Client: The target is a DUF302 domain-containing protein from Alphaproteobacteria: MKSGGMVIIKSDATYNDTVFRLNEALEMHEIVPMAWIDHAELARAAGLSLRPLLLVVFGNPSVGTPLMRTRPALGIDLPLKLLVWEAEDSVWIGYNEMAWLAARHRLPNDRPELAAMRNAIQSVASQTAGERVRQ

My starting minibinder is: MTPPPVIINRPGQPPIVYNSRRPRMSREELRALGLGDADENTLVTITVDADGNRRTKLYPRRRR

Folding the sequences together gives this model.
């Protein structure tokens, strides 16, 4: 499902299982998160309540730097980010659609860096949601 | 018993990651954090605030 330039996928598991899978997927791709932002925990620490909502930031400077050299403003949208949240009885995973980012920043669609980022975040999101990857 | 994957969040710093591709926490370190029984089937996250207070969250894996 797409919504306003985001890809949104339903997880087949509980929030806790889904977060475990996210870390497992990052590990399998040899990705070290650059930020692990638990919005619900931040809210709790501020005396507020928020349903589970986790933002994980990750990237590869070798991939992102050539694009940002051409379009510095792209730096507002990189590194890549993946969001996991619970709403009602469902758990969701969201990330920015790479075609949307490319259009926003007037990047040529044929940049190999865009394909690399799209493939990386699609793979992580798919594994986190519980989709089986065929080989 | 295989140690759990652990992510430590500190204010203003990138997380520290312990997993199968990074050095794992020792059992001694885990025991000091009250995690002596945790294993590879639970992701552990620890948030350290500006005052040094820690909050631990556990994300257990469910076997399918």
């Amino acid at each position: 499902m797409k919504s306003g330039g985001m890809v949104i996928i339903k997880s087949d598991a509980t929030y806790n299982d889904t977060v475990f899978r996210l870390n497992e997927a990052l590990e399998m791709h040899e990705i070290v998160p650059m930020a692990w932002i638990d919005h619900a925990e931040l809210a709790r620490a501020a005396g507020l309540s928020l349903r589970p909502l986790l933002l994980v930031v990750f990237g590869n400077p070798s991939v992102g730097t050539p694009l940002m050299r051409t379009r510095p403003a792209l730096g507002i949208d990189l590194p890549l980010k993946l969001l996991v949240w619970e709403a009602e009885d469902s758990v969701w995973i969201g990330y920015n659609e790479m075609a949307w980012l490319a259009a926003r920043h007037r990047l040529p669609n044929d940049r190999p860096e865009l394909a690399a980022m799209r493939n990386a975040i699609q793979s992580v999101a798919s594994q986190t949601a519980g989709e089986r990857v065929r080989q | 018993m295989t140690p759990p994957p652990v992510i430590i969040n500190r204010p203003g710093q990138p997380p520290i990651v312990y997993n199968s591709r990074r050095p794992r926490m020792s059992r001694e370190e885990l025991r000091a954090l009250g995690l002596g029984d945790a294993d590879e089937n639970t992701l552990v996250t620890i948030t350290v605030d500006a005052d040094g207070n820690r909050r631990t969250k556990l994300y257990p894996r469910r076997r399918r």

Consultant: Every structure and binding effect here is computed, not measured.

Client: Does p.Asn19Gly/p.Arg21Lys/p.Glu40Ala improve recognition of the target?

Consultant: No, predicted recognition is about the same, so the starting design remains the template. All three are loop positions. Gly19 and Lys21 only graze the target's Glu27, and Arg21's salt bridge to its Glu30 is gone, suggesting these contacts are dispensable. Position 40 stays peripheral.

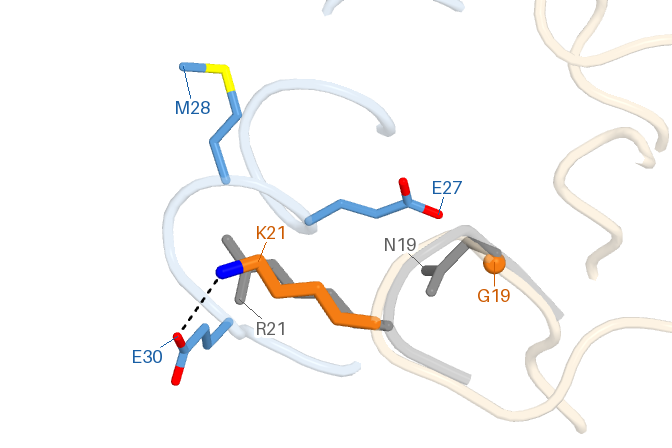
Changes p.Arg21Lys/p.Asn19Gly near target Glu27 and Glu30, with old side chains gray, new ones orange and target residues blue. Here and below, any dashes link polar atoms that lie close in one sampled model; a bond that most other predictions lack is treated as absent in the text.

Client: Would ordering p.Arg22Tyr/p.Glu40Tyr/p.Tyr59Leu give me a better binder?

Consultant: No, a far worse one is predicted, with no reliable placement on the target. In the template, loop residue Arg22 rests on the target's Val32, and Tyr59, on the fourth strand, lies against its Asn16 and Val19. Leucine may cover that patch poorly, but either new tyrosine could also be responsible.

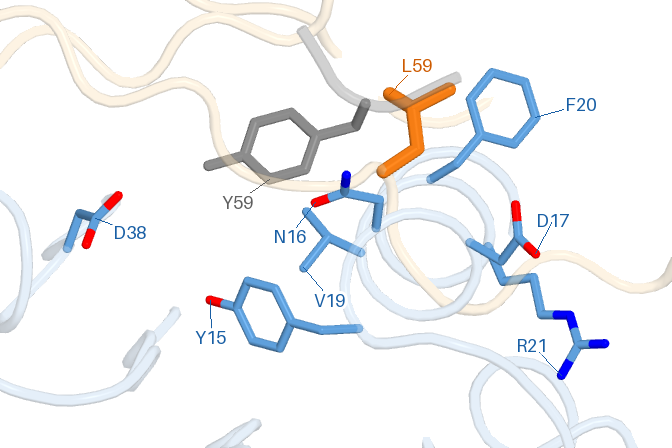
Change p.Tyr59Leu, overlaid on the template's pose, near target Asn16, Val19 and Asp38.

Client: Would p.Pro15Leu/p.Arg21Lys likely compromise the binder's hold?

Consultant: Unlikely; the predicted hold tightens, and this becomes the template. Loop residue Pro15 touches the target's Met34 and Ala35, while the longer leucine also reaches Pro33 and Trp36. Lys21 merely leans on target Glu30, and binder Asn9 stops packing against Trp36. Broader hydrophobic contact is a plausible explanation, though leucine is not tested alone.

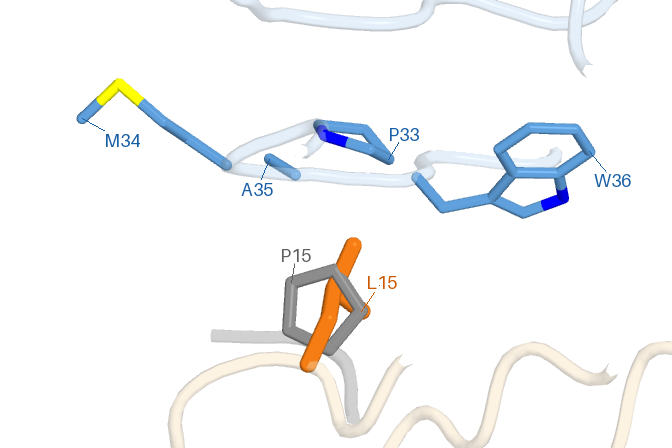
Change p.Pro15Leu beside target Pro33, Met34, Ala35 and Trp36.

Client: Is p.Asn9Thr/p.Thr42Ile/p.Lys57Arg a gain-of-affinity combination?

Consultant: No, predicted affinity falls sharply, and no dependable pose emerges. These are all strand positions. The template's Asn9 hydrogen-bonds to the backbone of target Trp36, Lys57 pairs with target Asp38, and Thr42 is marginal. Arginine preserves the charge, so its bulk, or threonine's shorter reach, might matter.

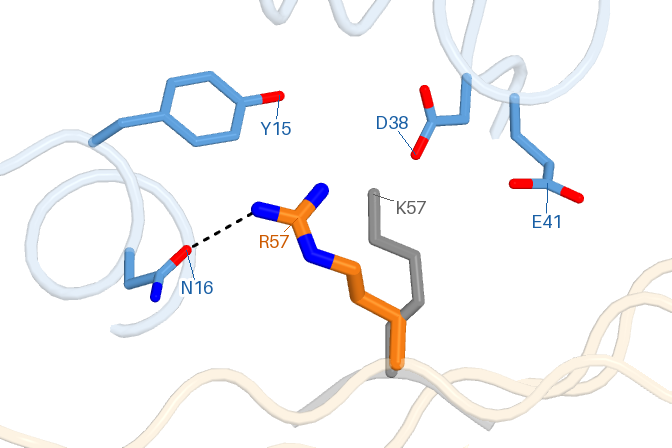
Change p.Lys57Arg near target Asp38 and Glu41.

Client: Does p.Thr42Ser/p.Leu58Asn/p.Arg64His improve complementarity at the interface?

Consultant: No, predicted binding worsens. Before and after, strand positions 42 and 58 just brush the target's Phe20 and Asn16, respectively, and terminal residue 64 has no stable partner. The contacts do not explain the decline.

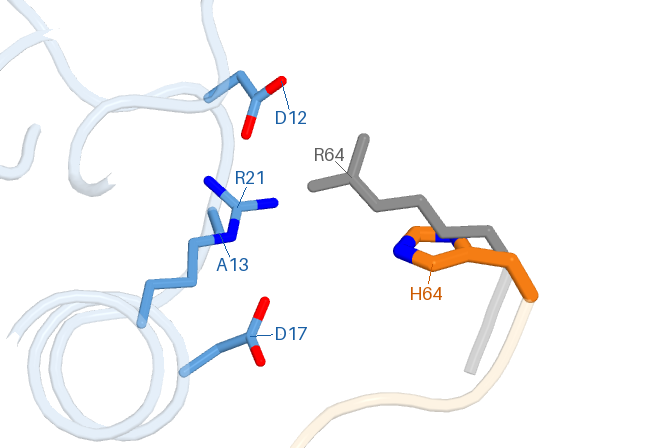
Change p.Arg64His near target Asp12, Asp17 and Arg21.

Client: What verdict would you give p.Pro5Val/p.Asn41Asp?

Consultant: Strongly unfavourable; predicted binding drops, and the complex has no convincing arrangement. The template's loop residues Pro5 and Asn41 only skim the target's Asn23 and Phe20, respectively. Lost rigidity or added negative charge could matter, but such faint contacts settle nothing.

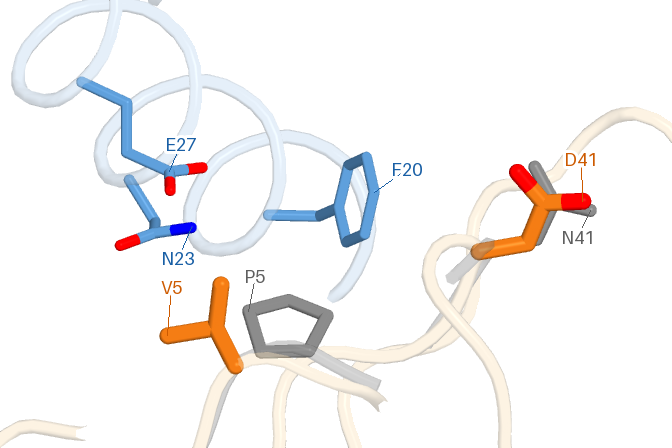
Changes p.Pro5Val/p.Asn41Asp near target Phe20, Asn23 and Glu27.

Client: Does p.Asn19Gly/p.Ser20Pro confer improved recognition?

Consultant: Yes, predicted recognition improves, making this the template. Asn19's packing and Ser20's hydrogen bond with target Glu27 fade. In exchange, the backbones of binder Lys21 and Arg22 hydrogen-bond to Glu27, and Arg22 also bonds to target Asn23. Flexible glycine beside rigid proline may shape the loop to present these neighbours better.

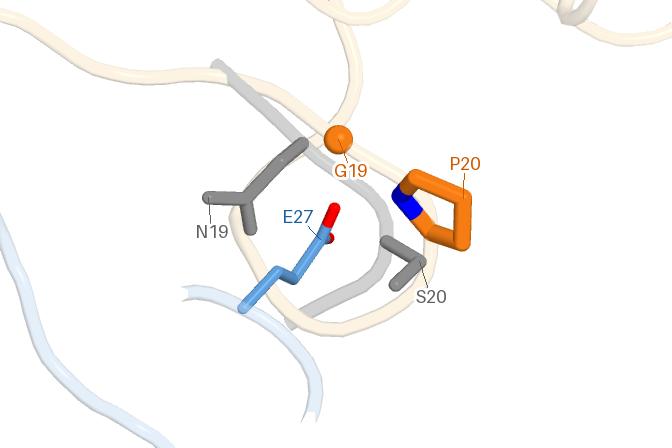
Changes p.Ser20Pro/p.Asn19Gly beside target Glu27.

Client: Would I get a better binder by ordering p.Arg22His/p.Arg55Asp/p.Pro60Asn?

Consultant: No, the prediction is a much worse binder. Arg22 hydrogen-bonds to the target's Asn23, Glu27 and Ile31 backbone, whereas the shorter histidine makes only glancing contact. On the fourth strand, Asp55 gains a salt bridge to target Arg44 but faces a like charge at Glu41, Arg55's former partner. Position 60 stays marginal. Both lost arginines could contribute.

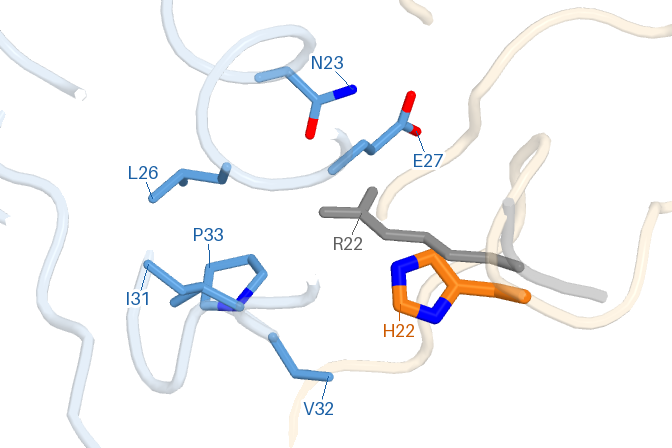
Change p.Arg22His near target Asn23, Glu27, Ile31 and Val32.

Client: Is p.Arg22Gln/p.Glu40Arg likely to compromise the hold?

Consultant: Yes, the predicted hold weakens greatly. Gln22 keeps no lasting contact, and neighbouring Lys21 loses its grip on target Glu27. Position 40 remains at the fringe of target Phe20. Glutamine can hydrogen-bond but lacks arginine's reach and charge, which probably matters here, although the charge reversal at 40 may contribute.

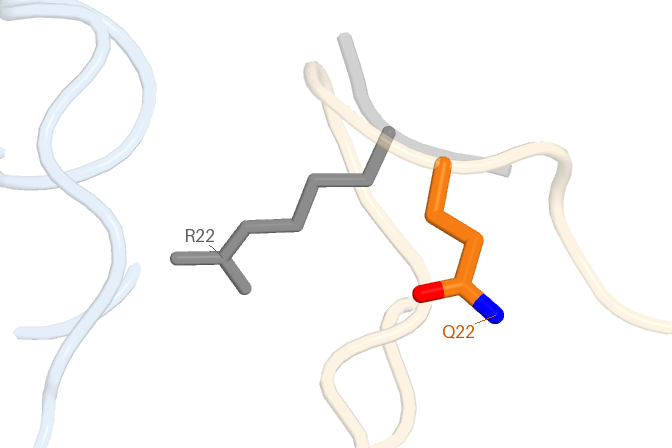
Change p.Arg22Gln, with the template overlaid on the variant's pose and no target residue close enough to draw.

Client: Does p.Lys21Gln/p.Arg22Ala/p.Lys57Glu bring a gain in affinity?

Consultant: No, predicted affinity plunges, leaving no trustworthy pose. The changes remove two positive loop residues beside target Glu27 and put an acid where Lys57 pairs with target Asp38 and Glu41. Lost attraction and new repulsion are both reasonable suspects.

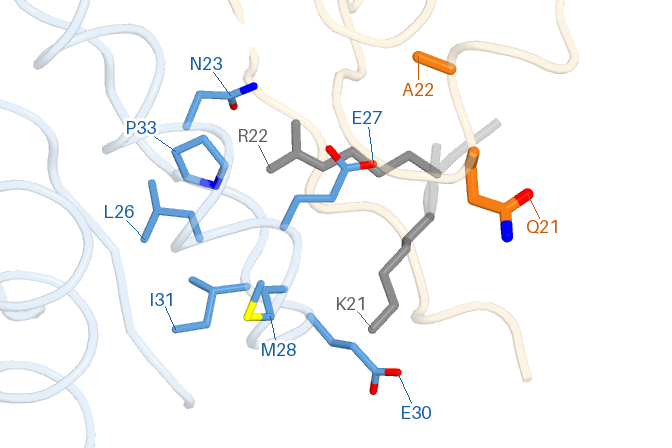
Changes p.Arg22Ala/p.Lys21Gln, overlaid on the template's pose, near target Asn23, Glu27 and Ile31.

Client: Does p.Pro20Met/p.Glu40Gln/p.Arg61Phe make the interface more complementary?

Consultant: No, predicted binding is far worse, and the binder's position is uncertain. In the template's tail, Arg61 lies on target Phe20 and forms a salt bridge with Glu24. Phenylalanine could supply packing but no charge. Positions 20 and 40 have little direct contact, though losing proline might loosen the loop.

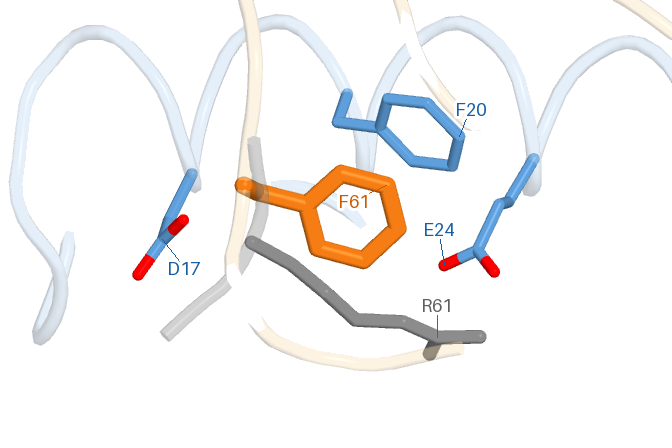
Change p.Arg61Phe near target Asp17, Phe20 and Glu24.

Client: What is your verdict on p.Arg22Pro/p.Arg61Leu?

Consultant: Very unfavourable; predicted binding falls steeply, without a credible pose. Proline has neither Arg22's polar side chain nor a backbone NH to offer target Glu27, and leucine cannot replace Arg61's salt bridge to target Glu24. Either loss might suffice.

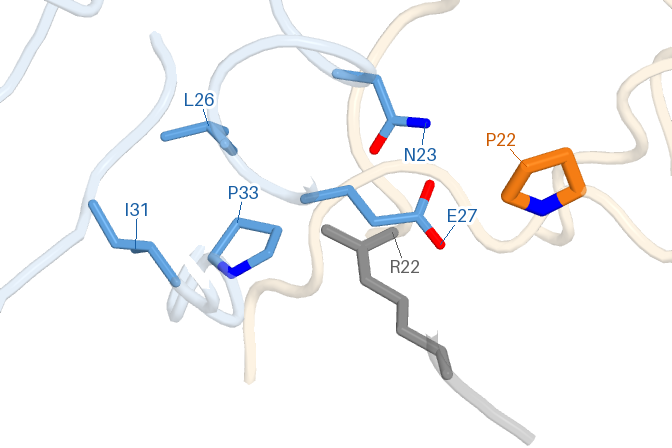
Change p.Arg22Pro, overlaid on the template's pose, near target Asn23, Glu27 and Ile31.

Client: Would p.Val17Met/p.Tyr59Ile/p.Arg61Leu improve recognition?

Consultant: No, predicted recognition is much poorer, with no well-defined complex. Val17, on the second strand, fits against the target's Val32 and Pro33, where methionine may be too long. Isoleucine lacks the hydroxyl of Tyr59, which hydrogen-bonds to target Asp38, and Arg61's charge goes again. Their effects cannot be separated.

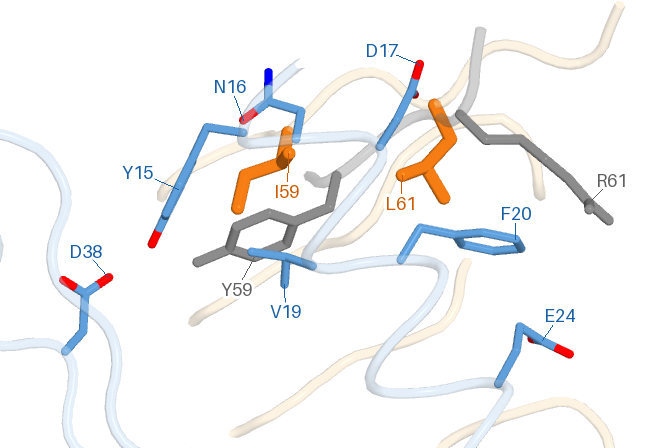
Changes p.Tyr59Ile/p.Arg61Leu near target Val19, Phe20, Glu24 and Asp38.

Client: Would ordering p.Leu35Val/p.Glu40Ala/p.Pro60Asp give me a better binder than I have now?

Consultant: Yes, a better binder is predicted, and it becomes the template. Loop positions 35 and 40 and strand position 60 have little or no target contact either way. Elsewhere, binder Arg61 adds a salt bridge to target Asp17, and Pro5 settles onto target Phe20 as Leu43 leaves it. The benefit seems indirect, perhaps because replacing Pro60 frees the tail.

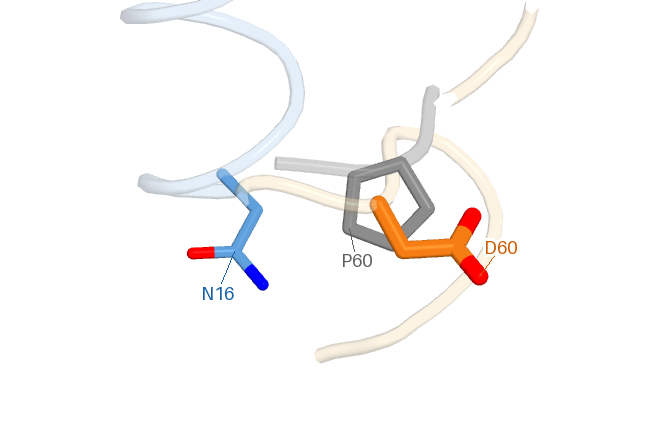
Change p.Pro60Asp near target Asn16.

Client: Would p.Gly36Asp/p.Thr42Ile likely compromise the hold on the target?

Consultant: Yes, the predicted hold is far weaker. Loop position 36 stays off the interface, and 42 still only grazes target Phe20. Binder Lys57 and Tyr59 gain contacts, but Asn9 loses its hydrogen bond to target Trp36, Arg22 loses its bond to Asn23, and Val17 leaves Val32. Replacing glycine may strain the binder's loop, though that is conjecture.

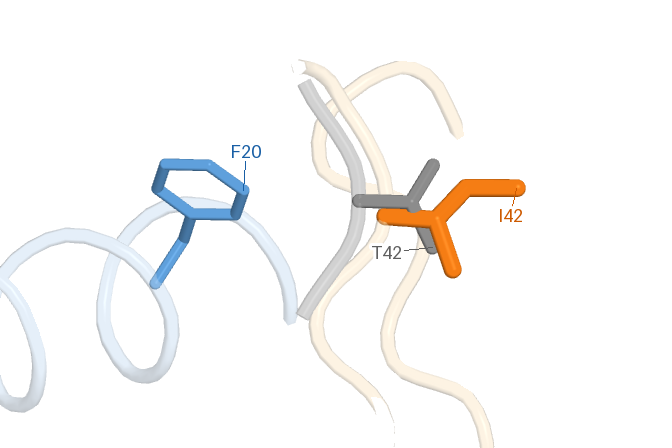
Change p.Thr42Ile near target Phe20.

Client: Is p.Pro3Leu/p.Ile16Glu/p.Thr42Ile a gain-of-affinity set?

Consultant: Yes, predicted affinity improves, and these changes are kept. Loop position 3 and strand position 16 have no consistent contact before or after, and 42 remains marginal. Binder Leu43 returns to target Phe20, Lys57 pairs with Glu41, and Tyr59 reaches Tyr15, while Asn9 and Leu15 lose contacts with Trp36. The gain again looks indirect. Ile42 is evidently tolerated here, which casts suspicion on its companions in the earlier rounds.

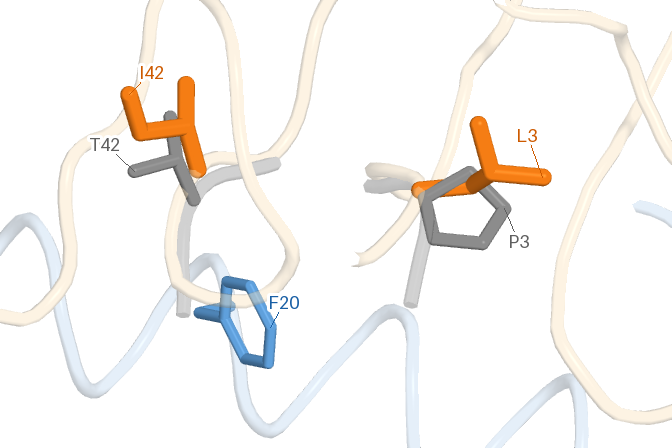
Changes p.Thr42Ile/p.Pro3Leu, with target Phe20 shown.

Client: Which design is best overall?

Consultant: This latest one, predicted to bind far better than the start, with a confidently modelled interface: MTLPPVIINRPGQPLEVYGPKRPRMSREELRALGVGDADANILVTITVDADGNRRTKLYDRRRR

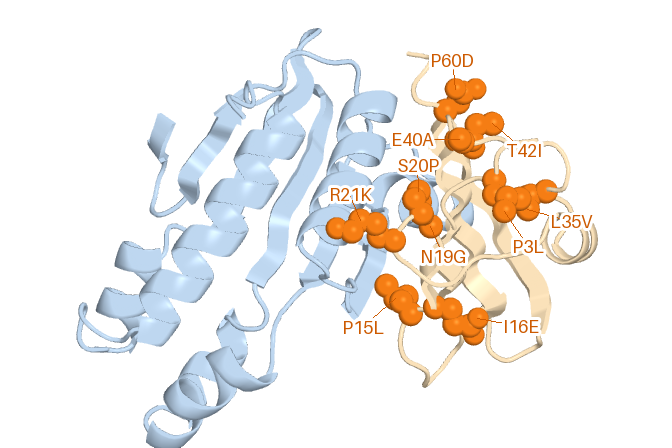
The final complex, with the target pale blue, the binder pale orange and side chains differing from the start as orange spheres.

Client: What does this target want from a binder?

Consultant: The predictions favour a hydrophobic centre bordered by positive charges. Binder Ile7, Leu43 and Thr45 cover target Trp36, Pro5 and Leu43 meet Phe20, and Leu15 and Val17 line the stretch from Val32 to Ala35. Position 59 suits tyrosine, which packs on target Tyr15, Val19 and Trp36 while hydrogen-bonding to Asp38.

Around that centre, they favour long basic side chains: Arg22 by target Asn23, Glu27 and Ile31, Lys57 by Glu41, and Arg61 by Asp17, Phe20 and Glu24. Gly19 with Pro20 appears to position the loop carrying Lys21 and Arg22.

They argue against acids at binder positions 55 and 57, aliphatic replacements for Tyr59, and giving up Arg22, Arg61 or possibly Gly36. Every round combines changes, so these preferences are inferences rather than isolated effects.